# Mutations in a nanobody against an ABM domain-containing protein

The target was an ABM domain-containing protein: MIMRIFQVVTRPGKEEEFAEFFHTIAIPLLRRTEGIVEVLPGAARPESPREFSVVMVWRDLASLKAFADEDYTRPHVDPAEEDLVESRLIRHYELVEGGIIRR

The starting nanobody, numbered sequentially along its chain, was: DVQLVESGGGLVQAGGSLRLSCAASGFTFSEYFMYWGRQAPGKGREWVSGINDDDGSAAYASSVKGRFTISRDNAKNTLYLQMNNLKPEDTALYYCARVDQVKIAVGSKPIYHWGQGTQVTVSS

Here is the predicted structure of the unmutated complex.
């Protein structure tokens, strides 16, 4: 399984707008996405108020490509969405399943 | 076939109000998140507002928050945008979209089905 980490730094002054979108639209849609095994959405903390992240576990590469595109390692930038986001970071890892703790 | 038809646009003076409607057909409207977007002359497309399908919670662009209200009537398969205190910079082609995926928060490929749009012109 593939672990994908997506991180966003919002533009200054856009934190509240992005947070509203994140909680209201993005997370609910992500929870219903085909091919996701696990999702851990991270909202901003006081020490990093412009930073948001999502850790995702994908069943297979095909599902990830359907979600992100064939070139899944690059962030897609939509000019209509540039107003909120200053920068993005995407990382992919092979999930090590033996190390997961469920209590 | 997915079909989205916007209406309610027109010419209005600054400070005025308009209510836009988006009639949806060809899919189960109540199962989808919906957006309003706009495109001003010579500019790229701008996201305006979105509404989820679960509890009807909404999010707004900072430029319209407090002035615009998105709502939906699932019994009528209709999306609404109430626009109050309109400004000349709100002049644009307004369109609704059915949202299958979002990009900005999670880096997905965006998949939208759009309507043809309705023109809003705000005079000073």
């Amino acid at each position: 399984m593939i672990m994908r980490i997506f991180q966003v730094v919002t533009r200054p002054g856009k934190e509240e707008e992005f947070a509203e979108f994140f909680h209201t639209i993005a997370i609910p849609l992500l929870r219903r996405t085909e091919g996701i095994v696990e999702v851990l959405p991270g909202a901003a903390r006081p020490e990093s108020p412009r930073e948001f992240s999502v850790v995702m576990v994908w069943r297979d590469l095909a599902s990830l490509k359907a979600f992100a595109d064939e070139d899944y390692t690059r962030p897609h930038v939509d000019p209509a969405e540039e107003d909120l986001v200053e920068s993005r970071l995407i990382r992919h890892y092979e999930l090590v399943e033996g190390g997961i703790i469920r209590r | 076939d997915v079909q989205l038809v916007e209406s309610g646009g027109g010419l209005v003076q600054a400070g005025g109000s308009l209510r836009l409607s988006c009639a949806a057909s060809g899919f189960t409207f109540s199962e989808y998140f919906m957006y309003w977007g706009r495109q001003a002359p010579g500019k790229g497309r701008e996201w305006v507002s979105g509404i989820n399908d679960d509890d009807g919670s909404a999010a707004y662009a900072s430029s319209v928050k407090g002035r615009f209200t998105i709502s939906r009537d699932n019994a009528k398969n209709t999306l609404y945008l109430q626009m109050n205190n309109l400004k000349p910079e709100d002049t644009a082609l307004y369109y609704c979209a059915r949202v299958d995926q979002v990009k900005i928060a999670v880096g997905s490929k965006p998949i939208y089905h759009w309507g043809q749009g309705t023109q809003v012109t705000v005079s000073s």

All structures and binding outcomes here were predicted by computer, not measured.

## G107L

Binder G107, in CDR3, hydrogen-bonded through its backbone to target R4. The predicted outcome of G107L for target engagement was a loss, so the starting design remained the reference. The candidate could not be placed reliably, perhaps because leucine crowded a close backbone approach.

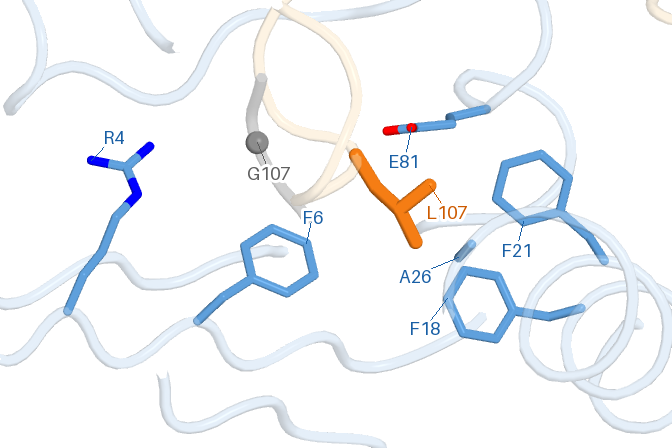
G107L near target R4, F6 and F21, with the old side chain gray, the new one orange and target residues blue. Dashes in these pictures mark polar contacts in a single prediction; only those that persist from model to model count as bonds in the text.

## S108G

Binder S108, in CDR3, rested against target F67. In the model, S108G appeared to leave the nanobody far better at binding, and this candidate became the reference. Glycine only grazed target F67 and A68, while binder V106 gained target A26 and binder I104 lost target L84 and V85. Glycine's small size or backbone freedom may have let the loop settle more favorably.

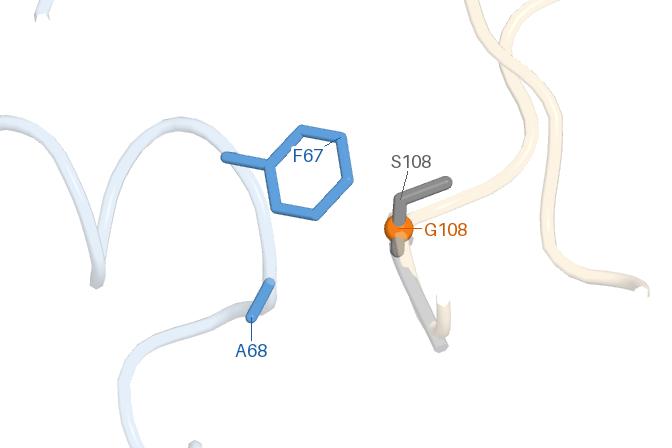
S108G beside target F67 and A68.

## A105I

Binder A105, in CDR3, lay against target F18 and F22. The A105I mutation sharply reduced predicted affinity and was dropped. Isoleucine additionally reached target F21 and A26, but binder I104 lost target F18 and binder V106 lost target A26. The branched side chain probably displaced its neighbors.

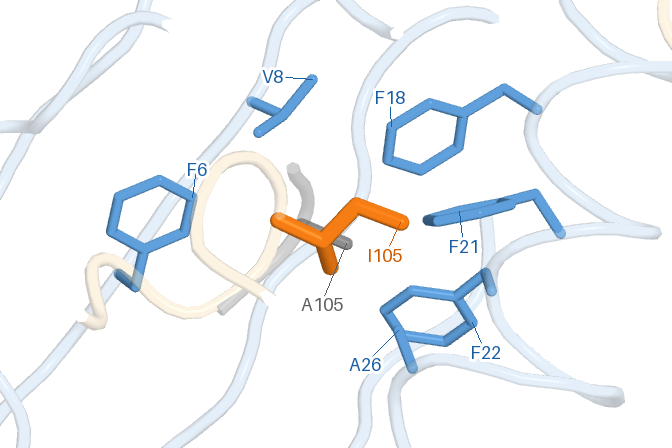
A105I among target F18, F21, F22 and A26.

## I51L + I104R

Binder I51, in CDR2, brushed target I25, while binder I104, in CDR3, contacted target F18, F21 and E81. The computed outcome for target engagement was an improvement, and both mutations entered the reference.

L51 remained peripheral. R104 kept both aromatic contacts, touched target L84, and formed a backbone hydrogen bond to target E81 and a salt bridge with target D83. Binder N52 and D54 also gained polar contacts with target T24 and R32, respectively. Arginine's greasy stem and charged tip plausibly suited this acid-rimmed hydrophobic patch, although neither mutation was tested alone.

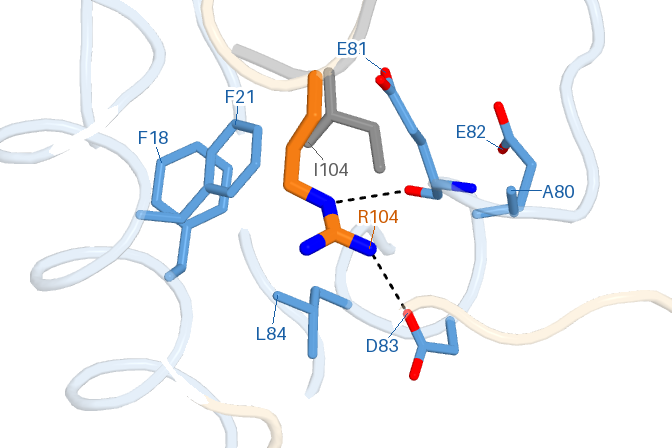
I104R among target F18, F21, E81, D83 and L84.

## G108Q

Binder G108 made only glancing contact with target F67 and A68. G108Q appeared to leave the modelled nanobody far worse at binding, and the reference stood. No dependable bound arrangement emerged, suggesting that the loop could not accommodate a long polar side chain here.

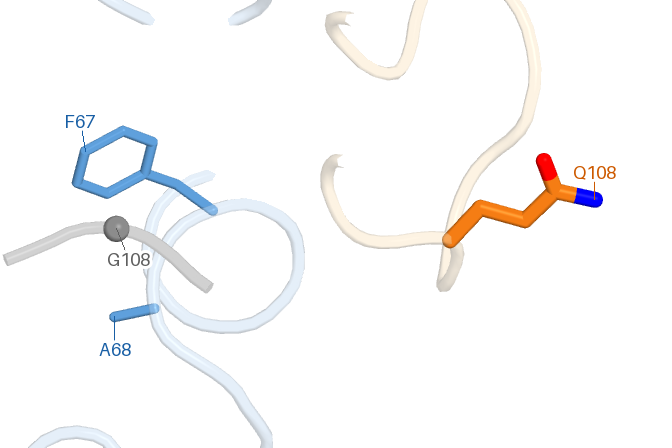
G108Q laid onto the earlier design's pose, beside target F67 and A68.

## G108A

The next candidate added just a methyl group to binder G108, beside target F67 and A68. G108A greatly reduced predicted affinity, so glycine stayed. Placement on the target was again uncertain. With serine, glutamine and alanine all inferior, the position probably needed either no side chain or a backbone shape peculiar to glycine.

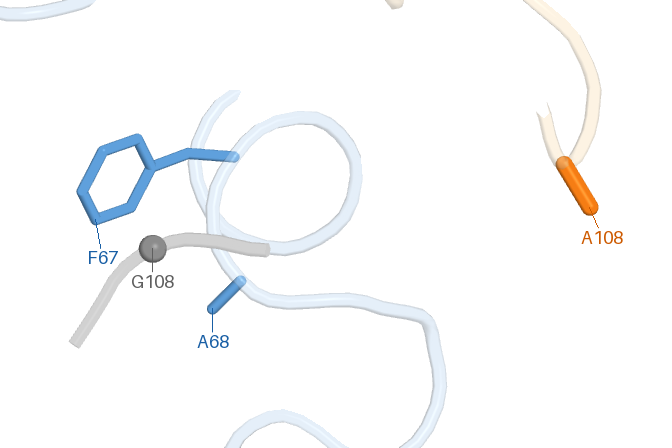
G108A laid onto the earlier design's pose, beside target F67 and A68.

## P110N

Binder P110, in CDR3, scarcely reached target D78. The predicted outcome of P110N for engagement was a large loss, and proline was retained. The complex could not be modelled with confidence. So faint an original contact did not explain the result; proline's ring may instead have braced the loop.

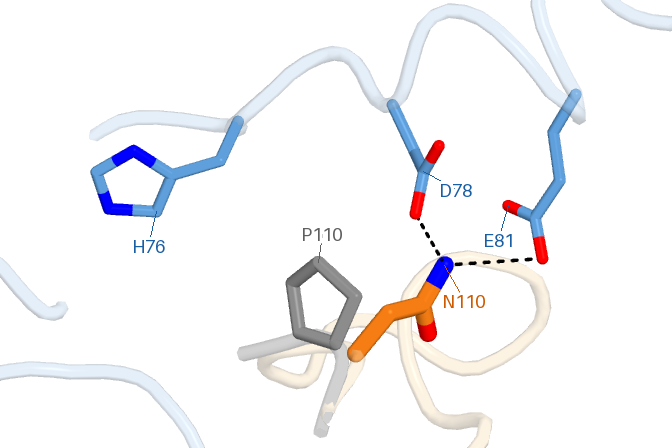
P110N near target H76, D78 and E81.

## Q101T + R104I

In CDR3, binder Q101 lay against target F67 and hydrogen-bonded to its backbone, while binder R104 engaged target F18, F21, E81, D83 and L84. In the model, this pair left the nanobody far worse at binding, and neither mutation was kept.

T101 and I104 preserved the aromatic contacts but lost the hydrogen bonds and salt bridge. New contacts elsewhere, including binder W47 with target E17, did not compensate. The lost polar interactions likely mattered, though each mutation's share was unresolved.

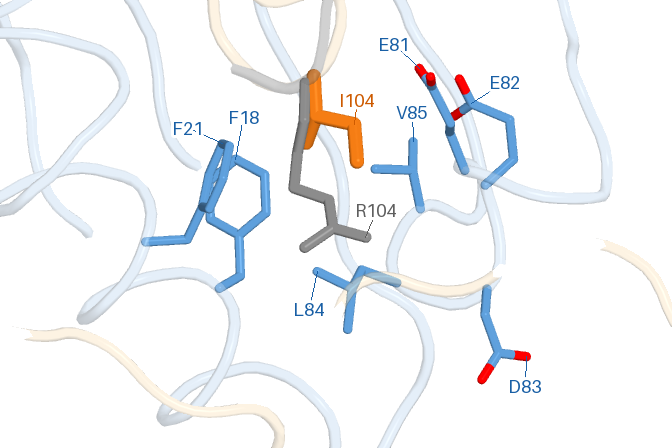
R104I among target F18, F21, E81 and D83.

## D53T + V102K

Binder D53, in CDR2, formed a salt bridge with target R32, and binder V102, in CDR3, sat against target F21 and A26. The double mutation strongly reduced predicted affinity and was discarded.

T53 hardly reached target R32, and K102 merely skimmed target T33 and F67. The nanobody shifted, its W47 moving from target F21 to P79 and A80 and its Q101 leaving target F67. Removing a charge pair and placing a charge on a hydrophobic surface could both have contributed.

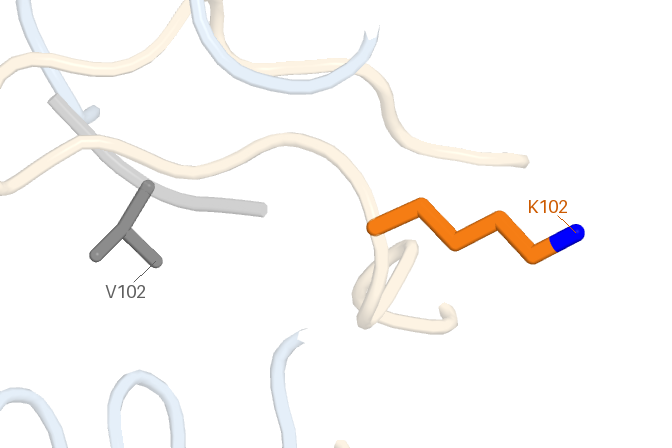
V102K with the old binder laid onto the new pose, and no target residue close enough to draw.

## Q101L

Binder Q101 held target F67 through both packing and a hydrogen bond. The computed outcome of Q101L for engagement was a large loss, leaving the reference unchanged. No reliable binding geometry was found. Leucine offered similar bulk without an amide, so the bond to the target backbone was probably important.

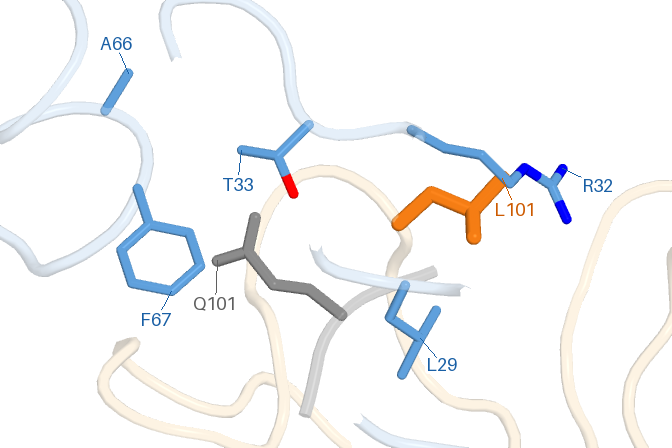
Q101L near target L29, R32, A66 and F67.

## K103P + R104P

Binder K103, in CDR3, touched target H76, hydrogen-bonded to its backbone and paired with target E82, but lay near the positive target R88. Binder R104 spanned target F18, F21, E81, D83 and L84. The two prolines appeared to leave the modelled nanobody worse at binding and were not adopted.

P103 now met target F21, and P104 met target H76, D78 and E81. Both salt bridges disappeared, and binder V102 moved from target F21 to L30 and F67. The rigid residues may have forced a less suitable loop shape.

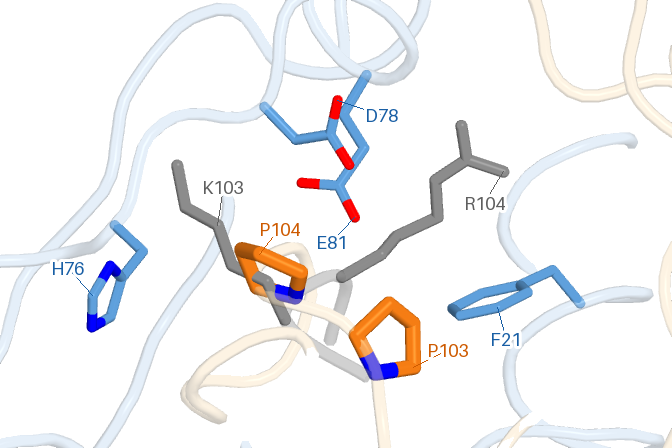
K103P + R104P near target F21, H76, D78 and E81, with the old binder laid onto the new pose.

## V106F

Binder V106, in CDR3, nestled among target A26, L30 and F67. V106F greatly reduced expected affinity, so valine stayed. Phenylalanine gained target F22 and V54 and a backbone hydrogen bond to target R4, but left F67. Binder K103 lost its hydrogen bond to target H76, and binder R104 lost target F18. The ring likely fitted only by disturbing the surrounding loop.

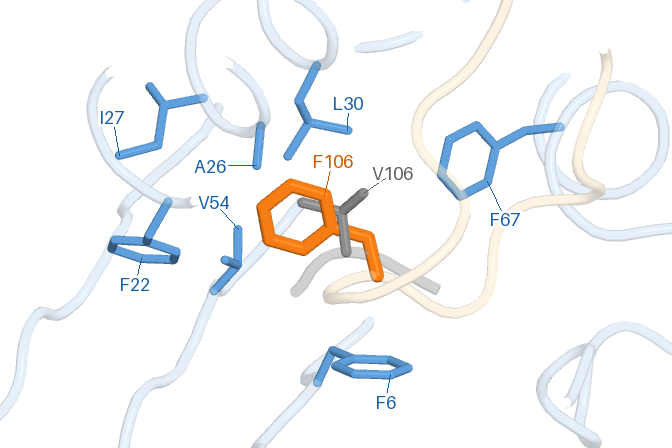
V106F among target F22, A26, L30, V54 and F67.

## K103G

Binder K103 still contacted target H76 and E82, close to target R88. The predicted outcome of K103G for engagement was an improvement, making this candidate the reference. Glycine gave up those contacts and hydrogen-bonded through its backbone to target E81. Binder A105 gained target F21, and binder K109 gained target D69. Relief of charge repulsion, added flexibility or both may have outweighed the lost salt bridge.

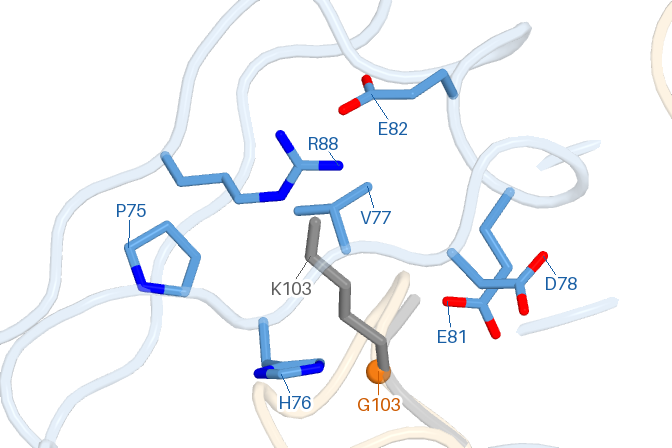
K103G near target H76, E81, E82 and R88.

## Q101Y + V102R

Binder Q101 was hydrogen-bonded to target F67, and binder V102 contacted target F21 and A26. In the model, the pair left the nanobody far worse at binding, and the reference was kept. The candidate had no trustworthy placement. Loss of the amide, added bulk or a buried charge could each have been responsible.

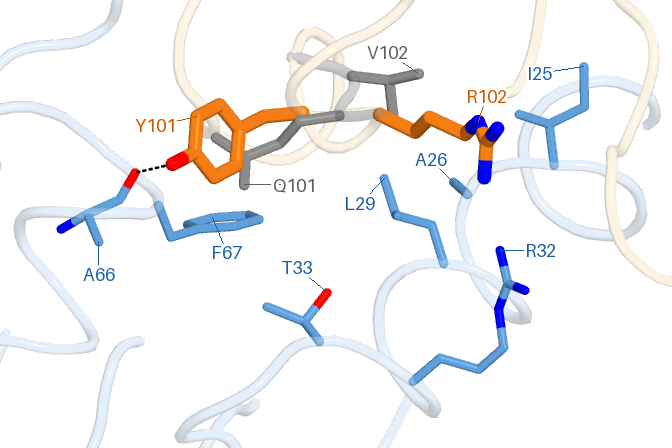
Q101Y + V102R near target A26, L29, R32 and F67.

## Y35M + K109R

Binder Y35, in CDR1, touched target F21. Binder K109, in CDR3, shared a backbone-to-backbone hydrogen bond with target F67 and lay against target D69 and H76. Together the mutations were roughly neutral for predicted affinity and were not carried forward.

M35 made no consistent contact, and binder A105 lost target F21. R109 lost target H76 but kept D69 and the backbone bond, which may explain the tolerance.

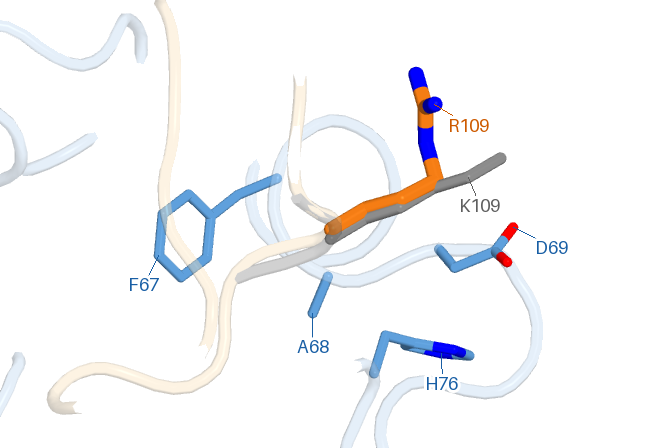
K109R beside target F67, D69 and H76.

## F33W + G107L

Binder F33, in CDR1, covered target I25, P28, L29 and R32, while the backbone of binder G107 bonded to target R4. The computed outcome for engagement was a large loss, and both mutations were dropped. No convincing complex emerged. G107L had already been unfavorable alone in the starting design, so tryptophan's own effect remained unknown.

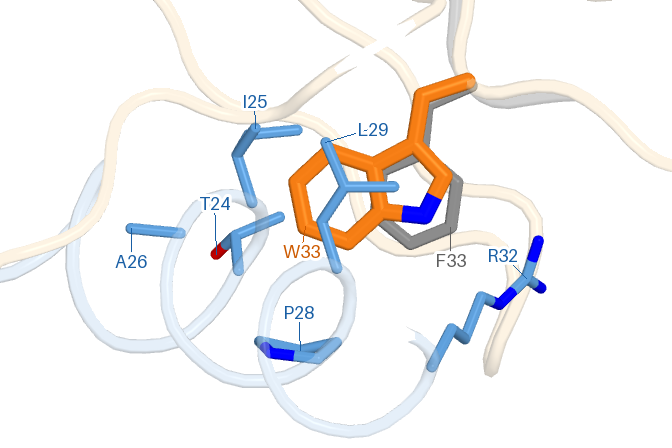
F33W laid onto the earlier design's pose, near target I25, P28, L29 and R32.

## I51L + K103G + I104R + S108G

The best candidate carried these mutations and was predicted to bind far better than the starting nanobody: DVQLVESGGGLVQAGGSLRLSCAASGFTFSEYFMYWGRQAPGKGREWVSGLNDDDGSAAYASSVKGRFTISRDNAKNTLYLQMNNLKPEDTALYYCARVDQVGRAVGGKPIYHWGQGTQVTVSS

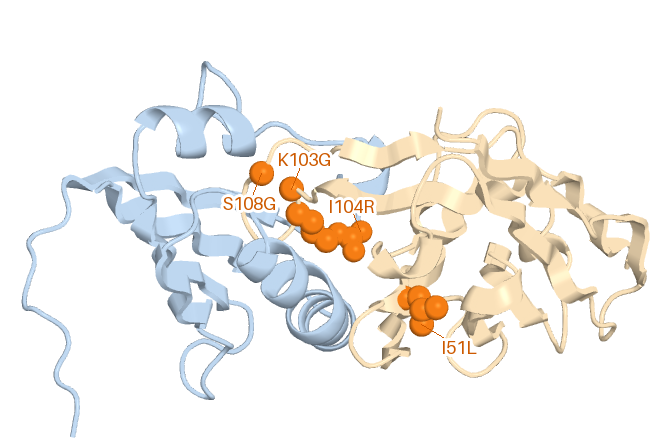
The final complex, with the target pale blue, the binder pale orange and side chains differing from the start as orange spheres.

## What the predictions favored

The predictions favored a CDR3 that fitted compact hydrophobic side chains, V102, A105 and V106, against the target's helical surface of F18, F21, A26, L30 and F67. Polar anchors accompanied them: binder Q101 bonded to the backbone of target F67, and binder R104 reached target E81 and D83. Glycines at binder positions 103, 107 and 108 and proline at 110 were preferred, probably for loop shape and close approach. Outside CDR3, binder F33 covered the target helix around P28, binder D53 and D54 paired with target R32, and framework residues met target E17 and E20, though none was tested alone.

The predictions disfavored extra bulk at binder positions 105 to 108 and replacement of Q101 or P110. Paired mutations that put positive charge at 102, or prolines at 103 and 104, also fared poorly. Larger side chains that gained contacts at their neighbors' expense were best avoided.